Designing a nanobody against a DUF4479 domain-containing protein from Bacillales

Target sequence: MYVFYNNKGIGDVLLIPLKSIDHAKFTYETYNDVVKIIDNETKEVIGYNLFQASSYFSTLENGKLKLDEQLLEELQGIFKKNDVEGTLDIDLSPKFIVGHVIDIAPHENADKLRVCQVDVGTEKLQIVCGAPNVDKDQKVVVAKIGAIMPSGLEIKPSNLRGVDSFGMICSQKELGLPNAPKEKGIYVLPQDTKTGKEFAV

Starting nanobody, numbered sequentially rather than by an antibody scheme: QVQLQESGGGLVQSGGSLRLSCAASRNELVIIWMGWYRQAPGNQRELVASILTAVLANYVDSVKGRFTISRDIAENTVYLQMNSLNPEDTAVYYCKGNFLSRTGLYEYWGKGTQVTVSS

The two are predicted to dock like this:
Amino acid sequence: MYVFYNNKGIGDVLLIPLKSIDHAKFTYETYNDVVKIIDNETKEVIGYNLFQASSYFSTLENGKLKLDEQLLEELQGIFKKNDVEGTLDIDLSPKFIVGHVIDIAPHENADKLRVCQVDVGTEKLQIVCGAPNVDKDQKVVVAKIGAIMPSGLEIKPSNLRGVDSFGMICSQKELGLPNAPKEKGIYVLPQDTKTGKEFAV
Amino acid sequence: QVQLQESGGGLVQSGGSLRLSCAASRNELVIIWMGWYRQAPGNQRELVASILTAVLANYVDSVKGRFTISRDIAENTVYLQMNSLNPEDTAVYYCKGNFLSRTGLYEYWGKGTQVTVSS
Repeated sequence: MYVFYNNKGIGDVLLIPLKSIDHAKFTYETYNDVVKIIDNETKEVIGYNLFQASSYFSTLENGKLKLDEQLLEELQGIFKKNDVEGTLDIDLSPKFIVGHVIDIAPHENADKLRVCQVDVGTEKLQIVCGAPNVDKDQKVVVAKIGAIMPSGLEIKPSNLRGVDSFGMICSQKELGLPNAPKEKGIYVLPQDTKTGKEFAV
Repeated sequence: QVQLQESGGGLVQSGGSLRLSCAASRNELVIIWMGWYRQAPGNQRELVASILTAVLANYVDSVKGRFTISRDIAENTVYLQMNSLNPEDTAVYYCKGNFLSRTGLYEYWGKGTQVTVSS
């Protein structure tokens, strides 16, 4: 997960995006230098803007900044200083994980879809996959719920023709890897790749 | 106050690609949400892709995997890369932006750009 700063393009504001929305109905609450952005339909917090960002950080470079545990702790302190109540409930766990396809079945309602059971080390996920090359016992890259694809797509629970899917099995193109194959297909990793290992995106 | 200007529309053959751009005039506001809408003749304007801040994208099902929205923060510009176009993508494409200050939330629309996909 990333936060964004560009004092020439945005101004002295740190952008903290949390959740995607599929509509333009949102509202805001201002807490001194912190603006909380809220989906007006679900009432979920979808992001924050921290104004006067350079006053809170000794160094602040333009670009995207990884939201790690240290930065999250700093933001918690800044939010408390600005009277923002509660904790930042941000899951920093890795969202791109090496998975092992342990079972695969035809999709009852779609000829080109398969229903996969994928072991990601800590749990087993049902994932519907339409790639022609998916097969049992493959090592794959799984985008878990909450992953942000290089395209900007947030991975959410979905229902594909009546079957629930709780992640995505990724292609090299979807991962933004250089020299991705032109033909459709998931990225199949070497068999000795450790299941549950973070895949760097 | 803020002006949004679309560009990159045109005529393209089925299966082709276009890249739309939406540039925001310089301003003191922060873009928090940008959306690409389209309107075919006789139809209502519909949202096809959106981006929250710089990276959180959403797409309608009919364009998933074919369209990609992105934002260049430094240039204050939002793009829509449209691949594998088909004649049903023919429409006027509009950008919409929601902008934030500490004290206000503002909405601006572009004037639109025509996309025509021949069979």

All structures and binding effects described here are computed predictions, not measurements.

Trial 1. The binder's L56, in CDR2, lies against target residues P17, L18, K19, S20 and I148. What does L56E do?

Prediction: Computed binding goes down, and the starting sequence remains the working design. Glutamate keeps only the contact with S20, and the binder's W33 and N58 lose touch with target I21. A charged group is probably a poor substitute for leucine beside the nonpolar P17 and I148.

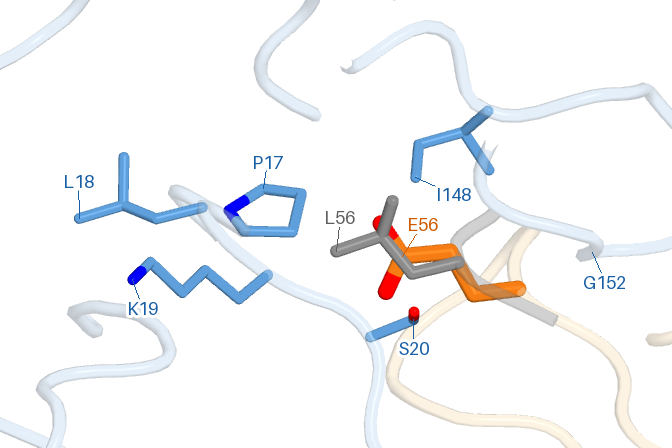
L56E, with the old side chain in gray, the new one in orange and target residues, including P17, S20 and I148, in blue. Each close-up shows one of several predicted models, with close polar atoms joined by dashes; the text goes by what most predictions agree on, which may be fewer bonds.

Trial 2. In CDR3, the binder's N98 touches target F26. What follows from N98G?

Prediction: The variant is predicted to bind more weakly, so N98 stays. Glycine has no side chain and hardly reaches F26. Lost cover over that ring, or a more flexible backbone, could be responsible.

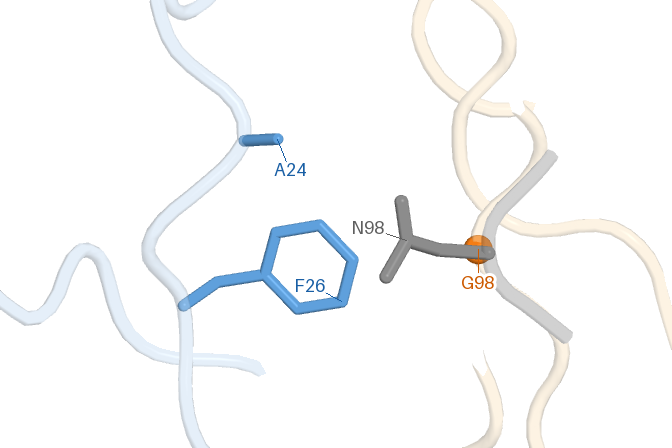
N98G beside target A24 and F26.

Trial 3. Binder L56 meets target P17 through S20 and I148. In CDR3, N98 touches target F26, L100 touches Y28, V35 and I37, and the backbone of T103 hydrogen-bonds to Y28. How do L56I, N98F, L100M and T103Y fare together?

Prediction: Computed binding is about the same, and none is kept. F98 adds target A24, but I56 loses L18, M100 loses I37 and Y103 loses the hydrogen bond. Gains and losses may cancel, though the separate effects are unknown.

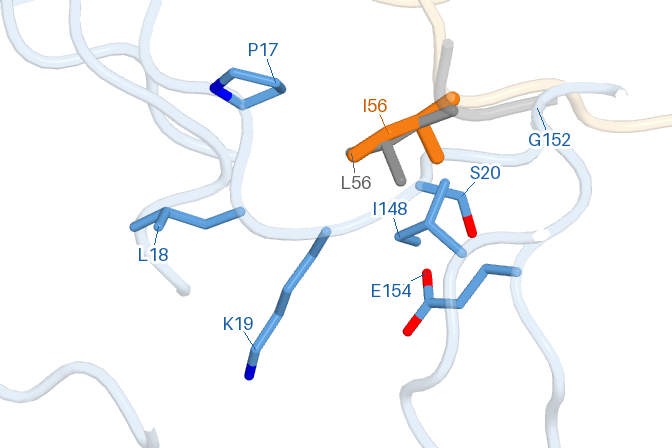
L56I among target residues including P17, K19, S20 and I148.

Trial 4. The binder's A57, in CDR2, pairs backbone to backbone with target G152. L100 rests on target Y28, V35 and I37, while the backbones of T103 and G104 bond to Y28. What happens with A57T, L100Y, T103F and G104F?

Prediction: Computed binding goes down sharply, and the set is dropped. T57 gains a hydrogen bond to the backbone of target L153 and Y100 gains one to T30, but F104 loses its bond to Y28, and binder W33 and A54 lose contacts too. Replacing a flexible glycine with a bulky ring may strain CDR3, although no single substitution can be blamed.

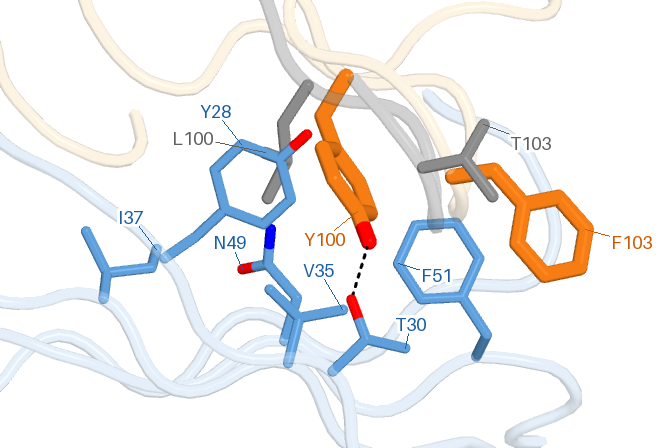
L100Y and T103F near target Y28, T30, V35 and F51.

Trial 5. The binder's L52, in CDR2, contacts target I46. What is the effect of L52F?

Prediction: This variant is predicted to bind much more tightly and becomes the working design. Phenylalanine keeps I46 and also reaches target P17, I21, F26, I37 and G47, while binder W33 and N58 give up their packing against I21. The larger ring appears to fill a hydrophobic pocket that leucine only partly occupies.

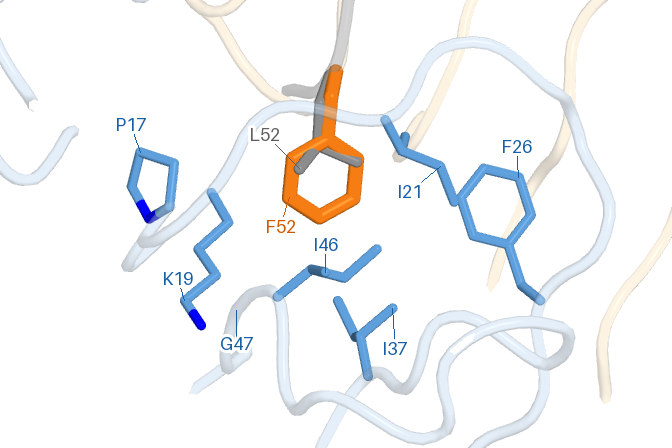
L52F among target P17, I21, F26, I37, I46 and G47.

Trial 6. Binder T103 hydrogen-bonds through its backbone to target Y28. Does T103I make a difference?

Prediction: Computed binding holds about level, and threonine stays. Isoleucine makes the same bond, which suggests that the main chain matters more here than the side chain.

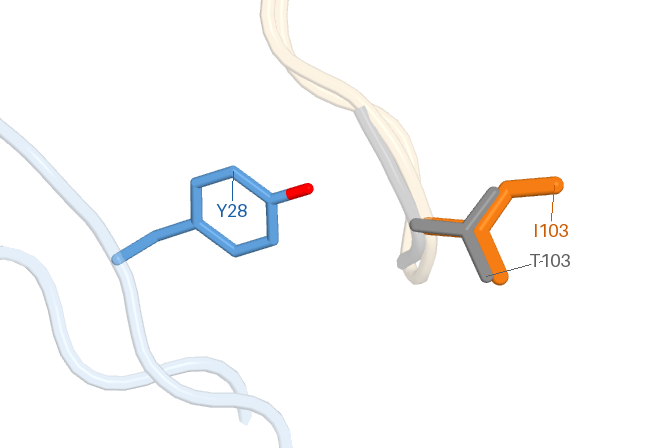
T103I next to target Y28.

Trial 7. Binder L100 sits against target Y28, V35 and I37. What comes of L100Q?

Prediction: There is little change in computed binding, so leucine is retained. Glutamine keeps only V35, while framework N76 of the binder gains a hydrogen bond to the backbone of target G9. Either that bond compensates or the lost contacts contribute little.

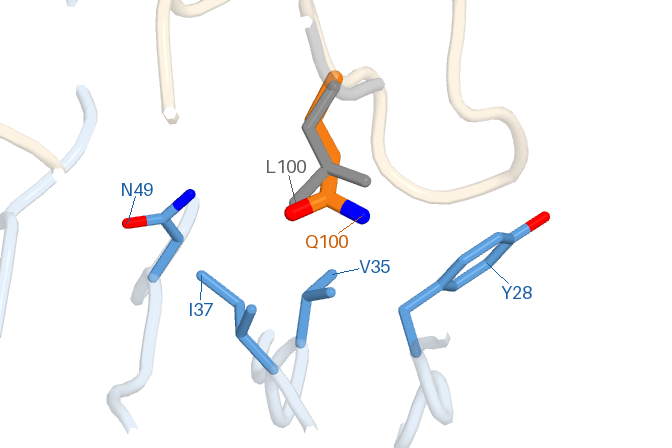
L100Q with target Y28, V35, I37 and N49.

Trial 8. The binder's F52 is surrounded by target P17, I21, F26, I37, I46 and G47. How does F52H compare?

Prediction: The histidine variant is predicted to bind more weakly, and F52 stays. Histidine touches I46 and hydrogen-bonds to its backbone but loses the rest of the pocket. A smaller, more polar ring probably cannot replace the nonpolar packing, even with the new bond.

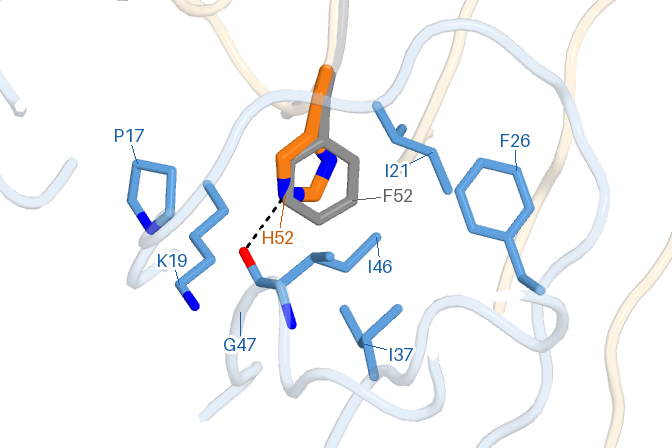
F52H among target P17, I21, F26, I37 and I46.

Trial 9. In CDR1, the binder's W33 lies against target H23, A24 and F26 and hydrogen-bonds to the backbone of H23. What does W33D do?

Prediction: Computed binding goes down a long way, so tryptophan remains. The aspartate hydrogen-bonds to H23 and still touches F26, but the packing against H23 and A24 disappears, as does a bond from binder N58 to the backbone of target I21. This patch likely needs a broad surface that a short, charged side chain cannot supply.

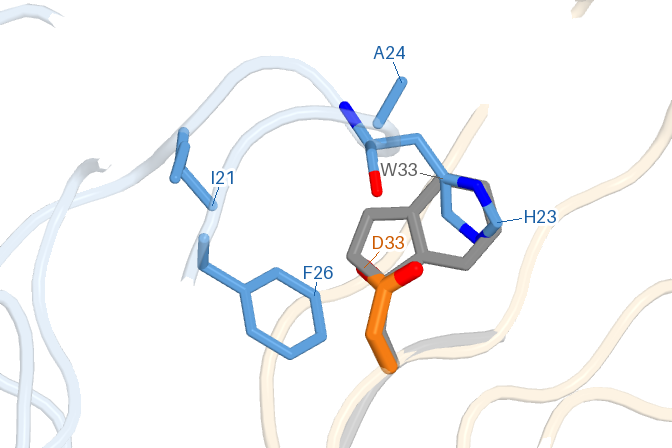
W33D beside target I21, H23, A24 and F26.

Trial 10. In CDR1, binder I32 touches target F26 and I37. In CDR2, T53 touches target P17, and N58 meets I21 and D22. In CDR3, R102 forms a salt bridge with target D33, hydrogen-bonds to T30 and N32, and leans on F51. What results from I32P, T53R, N58G and R102H together?

Prediction: The variant is predicted to bind far more weakly and is set aside. It cannot be placed reliably on the target, so there are no new contacts to interpret. Losing the salt bridge, crowding P17 or altering the loop backbones with proline and glycine could each contribute.

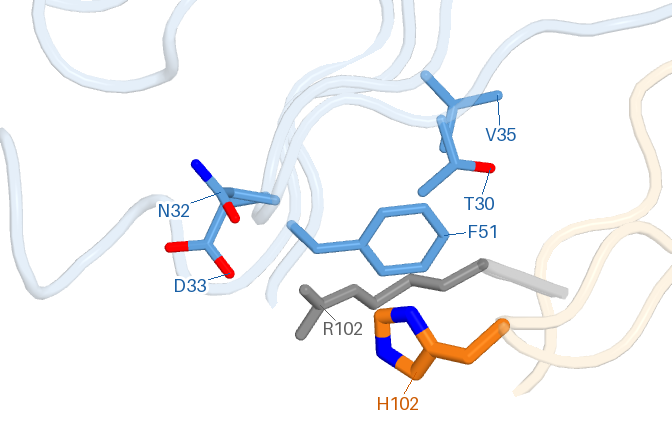
R102H with target T30, N32, D33, V35 and F51.

Trial 11. Binder T53 contacts target P17. What happens with T53S?

Prediction: Computed binding goes up, and S53 joins F52 in the working design. Serine touches P17 too, so the contacts do not explain the gain. Removing threonine's methyl group may let the loop settle more comfortably.

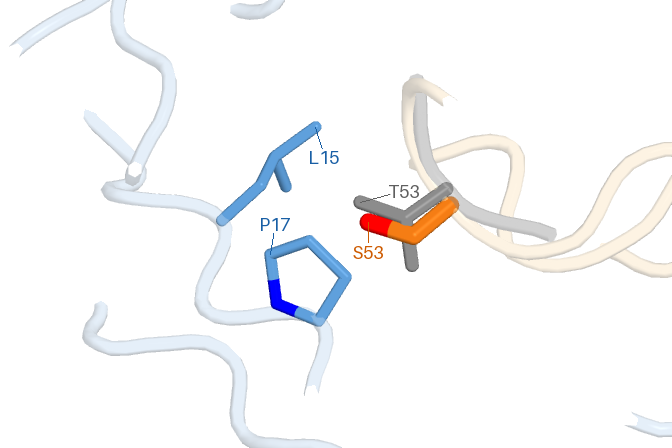
T53S near target L15 and P17.

Trial 12. The binder's A54, in CDR2, touches target F4. What is the effect of A54V?

Prediction: The two designs are predicted to bind about equally, and alanine stays. Valine meets F4 and finds no new partner, so its extra bulk seems to be tolerated without being useful.

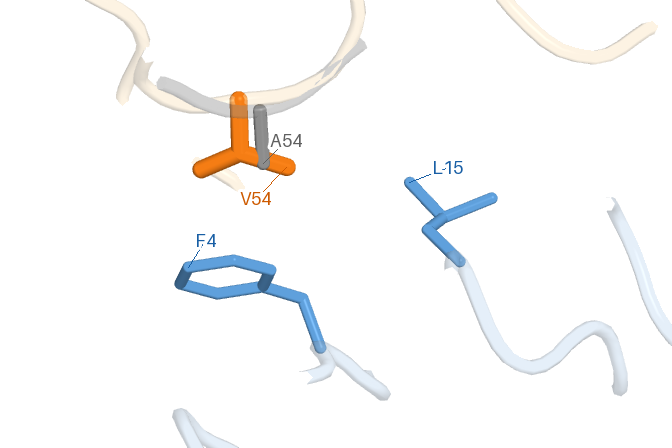
A54V near target F4 and L15.

Trial 13. Binder F52 occupies the pocket around target I37 and I46, and L56 now touches P17, K19, S20 and I148. In CDR3, S101 only grazes target V35 and F51, and the backbone of G104 bonds to Y28. How do F52W, L56F, S101N and G104D fare?

Prediction: Computed binding is essentially unchanged, and the working design stands. W52 gains a hydrogen bond to the backbone of target K19 but loses P17 and G47, while F56 adds L18 and E154. N101 remains at the margin, and D104 loses the bond to Y28. Opposing effects may be hidden in the total.

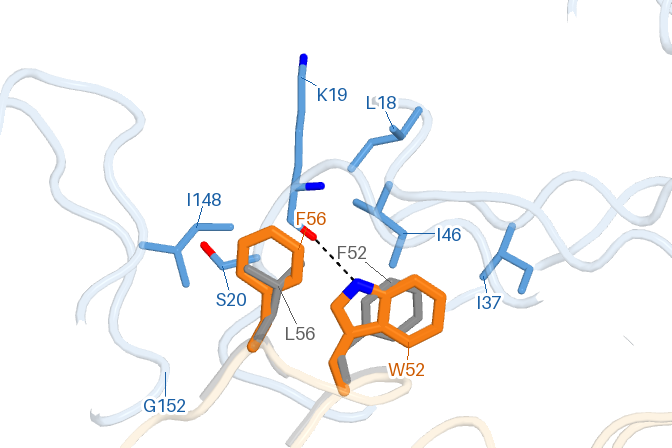
F52W and L56F among target residues including L18, K19, I37, I46 and I148.

Trial 14. The binder's V55, in CDR2, rests against target F4. What follows from V55L?

Prediction: With leucine the design is predicted to bind more weakly, so valine stays. The F4 contact survives, but the binder's framework residues I73 and N76 lose target G63 and G9, respectively. The longer side chain may nudge the neighbouring framework away.

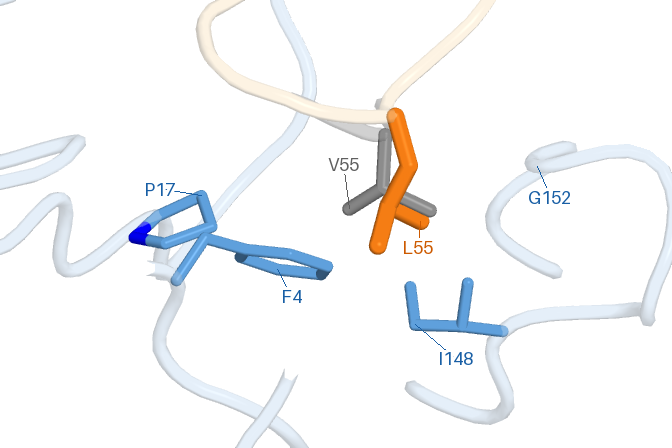
V55L with target F4, P17, I148 and G152.

Trial 15. Binder V30, in CDR1, touches target V13 and F51, and L56 touches P17, K19, S20 and I148. In CDR3, N98 meets target F26, and L105 meets F26 and Y28. What do V30A, L56F, N98I and L105Q do together?

Prediction: Computed binding stays about where it is, and the set is not adopted. A30 keeps valine's partners, F56 adds target L18 and E154, and I98 adds A24. However, Q105 loses F26, and binder W33 loses its hold on target H23, which may offset the gains.

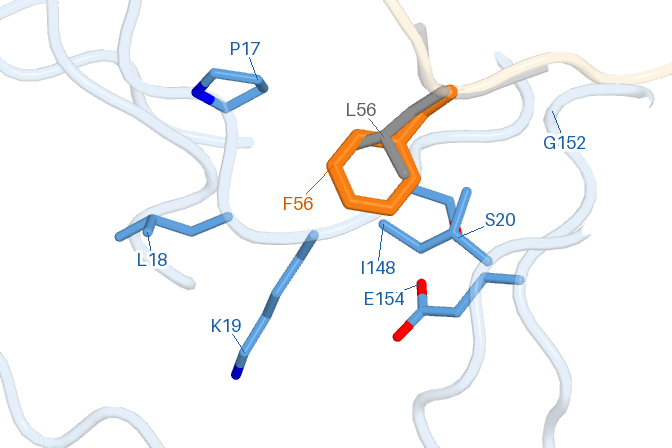
L56F among target P17, L18, K19, S20, I148 and E154.

Trial 16. Binder L56 again starts against target P17, K19, S20 and I148, N98 against F26, and L105 against F26 and Y28, while L100 touches Y28, V35 and I37. What comes of L56F, N98I, L100Y and L105Q?

Prediction: The variant is predicted to bind more tightly, and all four substitutions enter the working design. F56 and I98 add the same contacts as in trial 15. Y100 gives up target I37 and hydrogen-bonds to T30, Q105 now hydrogen-bonds to Y28, and binder W33 again loses H23. The new bonds may help, but this variant differs from trial 15 both in carrying Y100 and in keeping V30, so tyrosine alone cannot take the credit. It also appears in trial 4, where computed binding falls sharply.

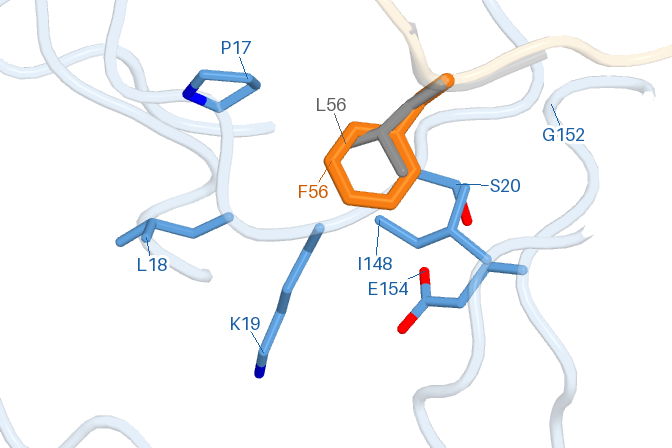
L56F beside target P17 through S20, I148, G152 and E154.

The best design overall carries L52F, T53S, L56F, N98I, L100Y and L105Q. It is predicted to bind much more tightly than the start, and its interface is modelled with confidence.

Final sequence: QVQLQESGGGLVQSGGSLRLSCAASRNELVIIWMGWYRQAPGNQRELVASIFSAVFANYVDSVKGRFTISRDIAENTVYLQMNSLNPEDTAVYYCKGIFYSRTGQYEYWGKGTQVTVSS

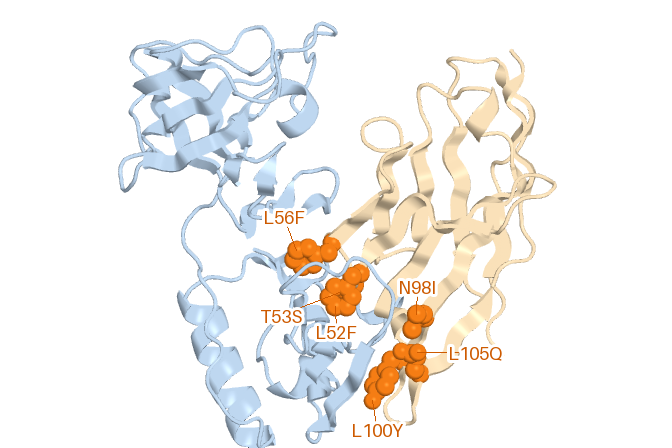
The final complex, with the target in pale blue, the binder in pale orange and side chains that differ from the start as orange spheres.

The predictions favor a binder that covers this target's nonpolar surfaces with aromatic side chains. The clearest cases are phenylalanine at binder position 52, in the pocket lined by target P17, I21, F26, I37 and I46, and tryptophan at 33, over target A24 and F26. Elsewhere in CDR2 they favor a small serine at 53, valine at 55 and a hydrophobic residue at 56. In CDR3 they favor a side chain at 98 that reaches target F26. Hydrogen bonds from Y100 and Q105 to target T30 and Y28 have support only as part of a combination. Binder R102 keeps its salt bridge to target D33, though its contribution is never tested alone.

The single substitutions tried at binder positions 54, 100 and 103 make little computed difference. The predictions argue against negative charge at 33 or 56, histidine at 52, leucine at 55 and glycine at 98, and against accepting a new hydrogen bond at the price of broad nonpolar packing.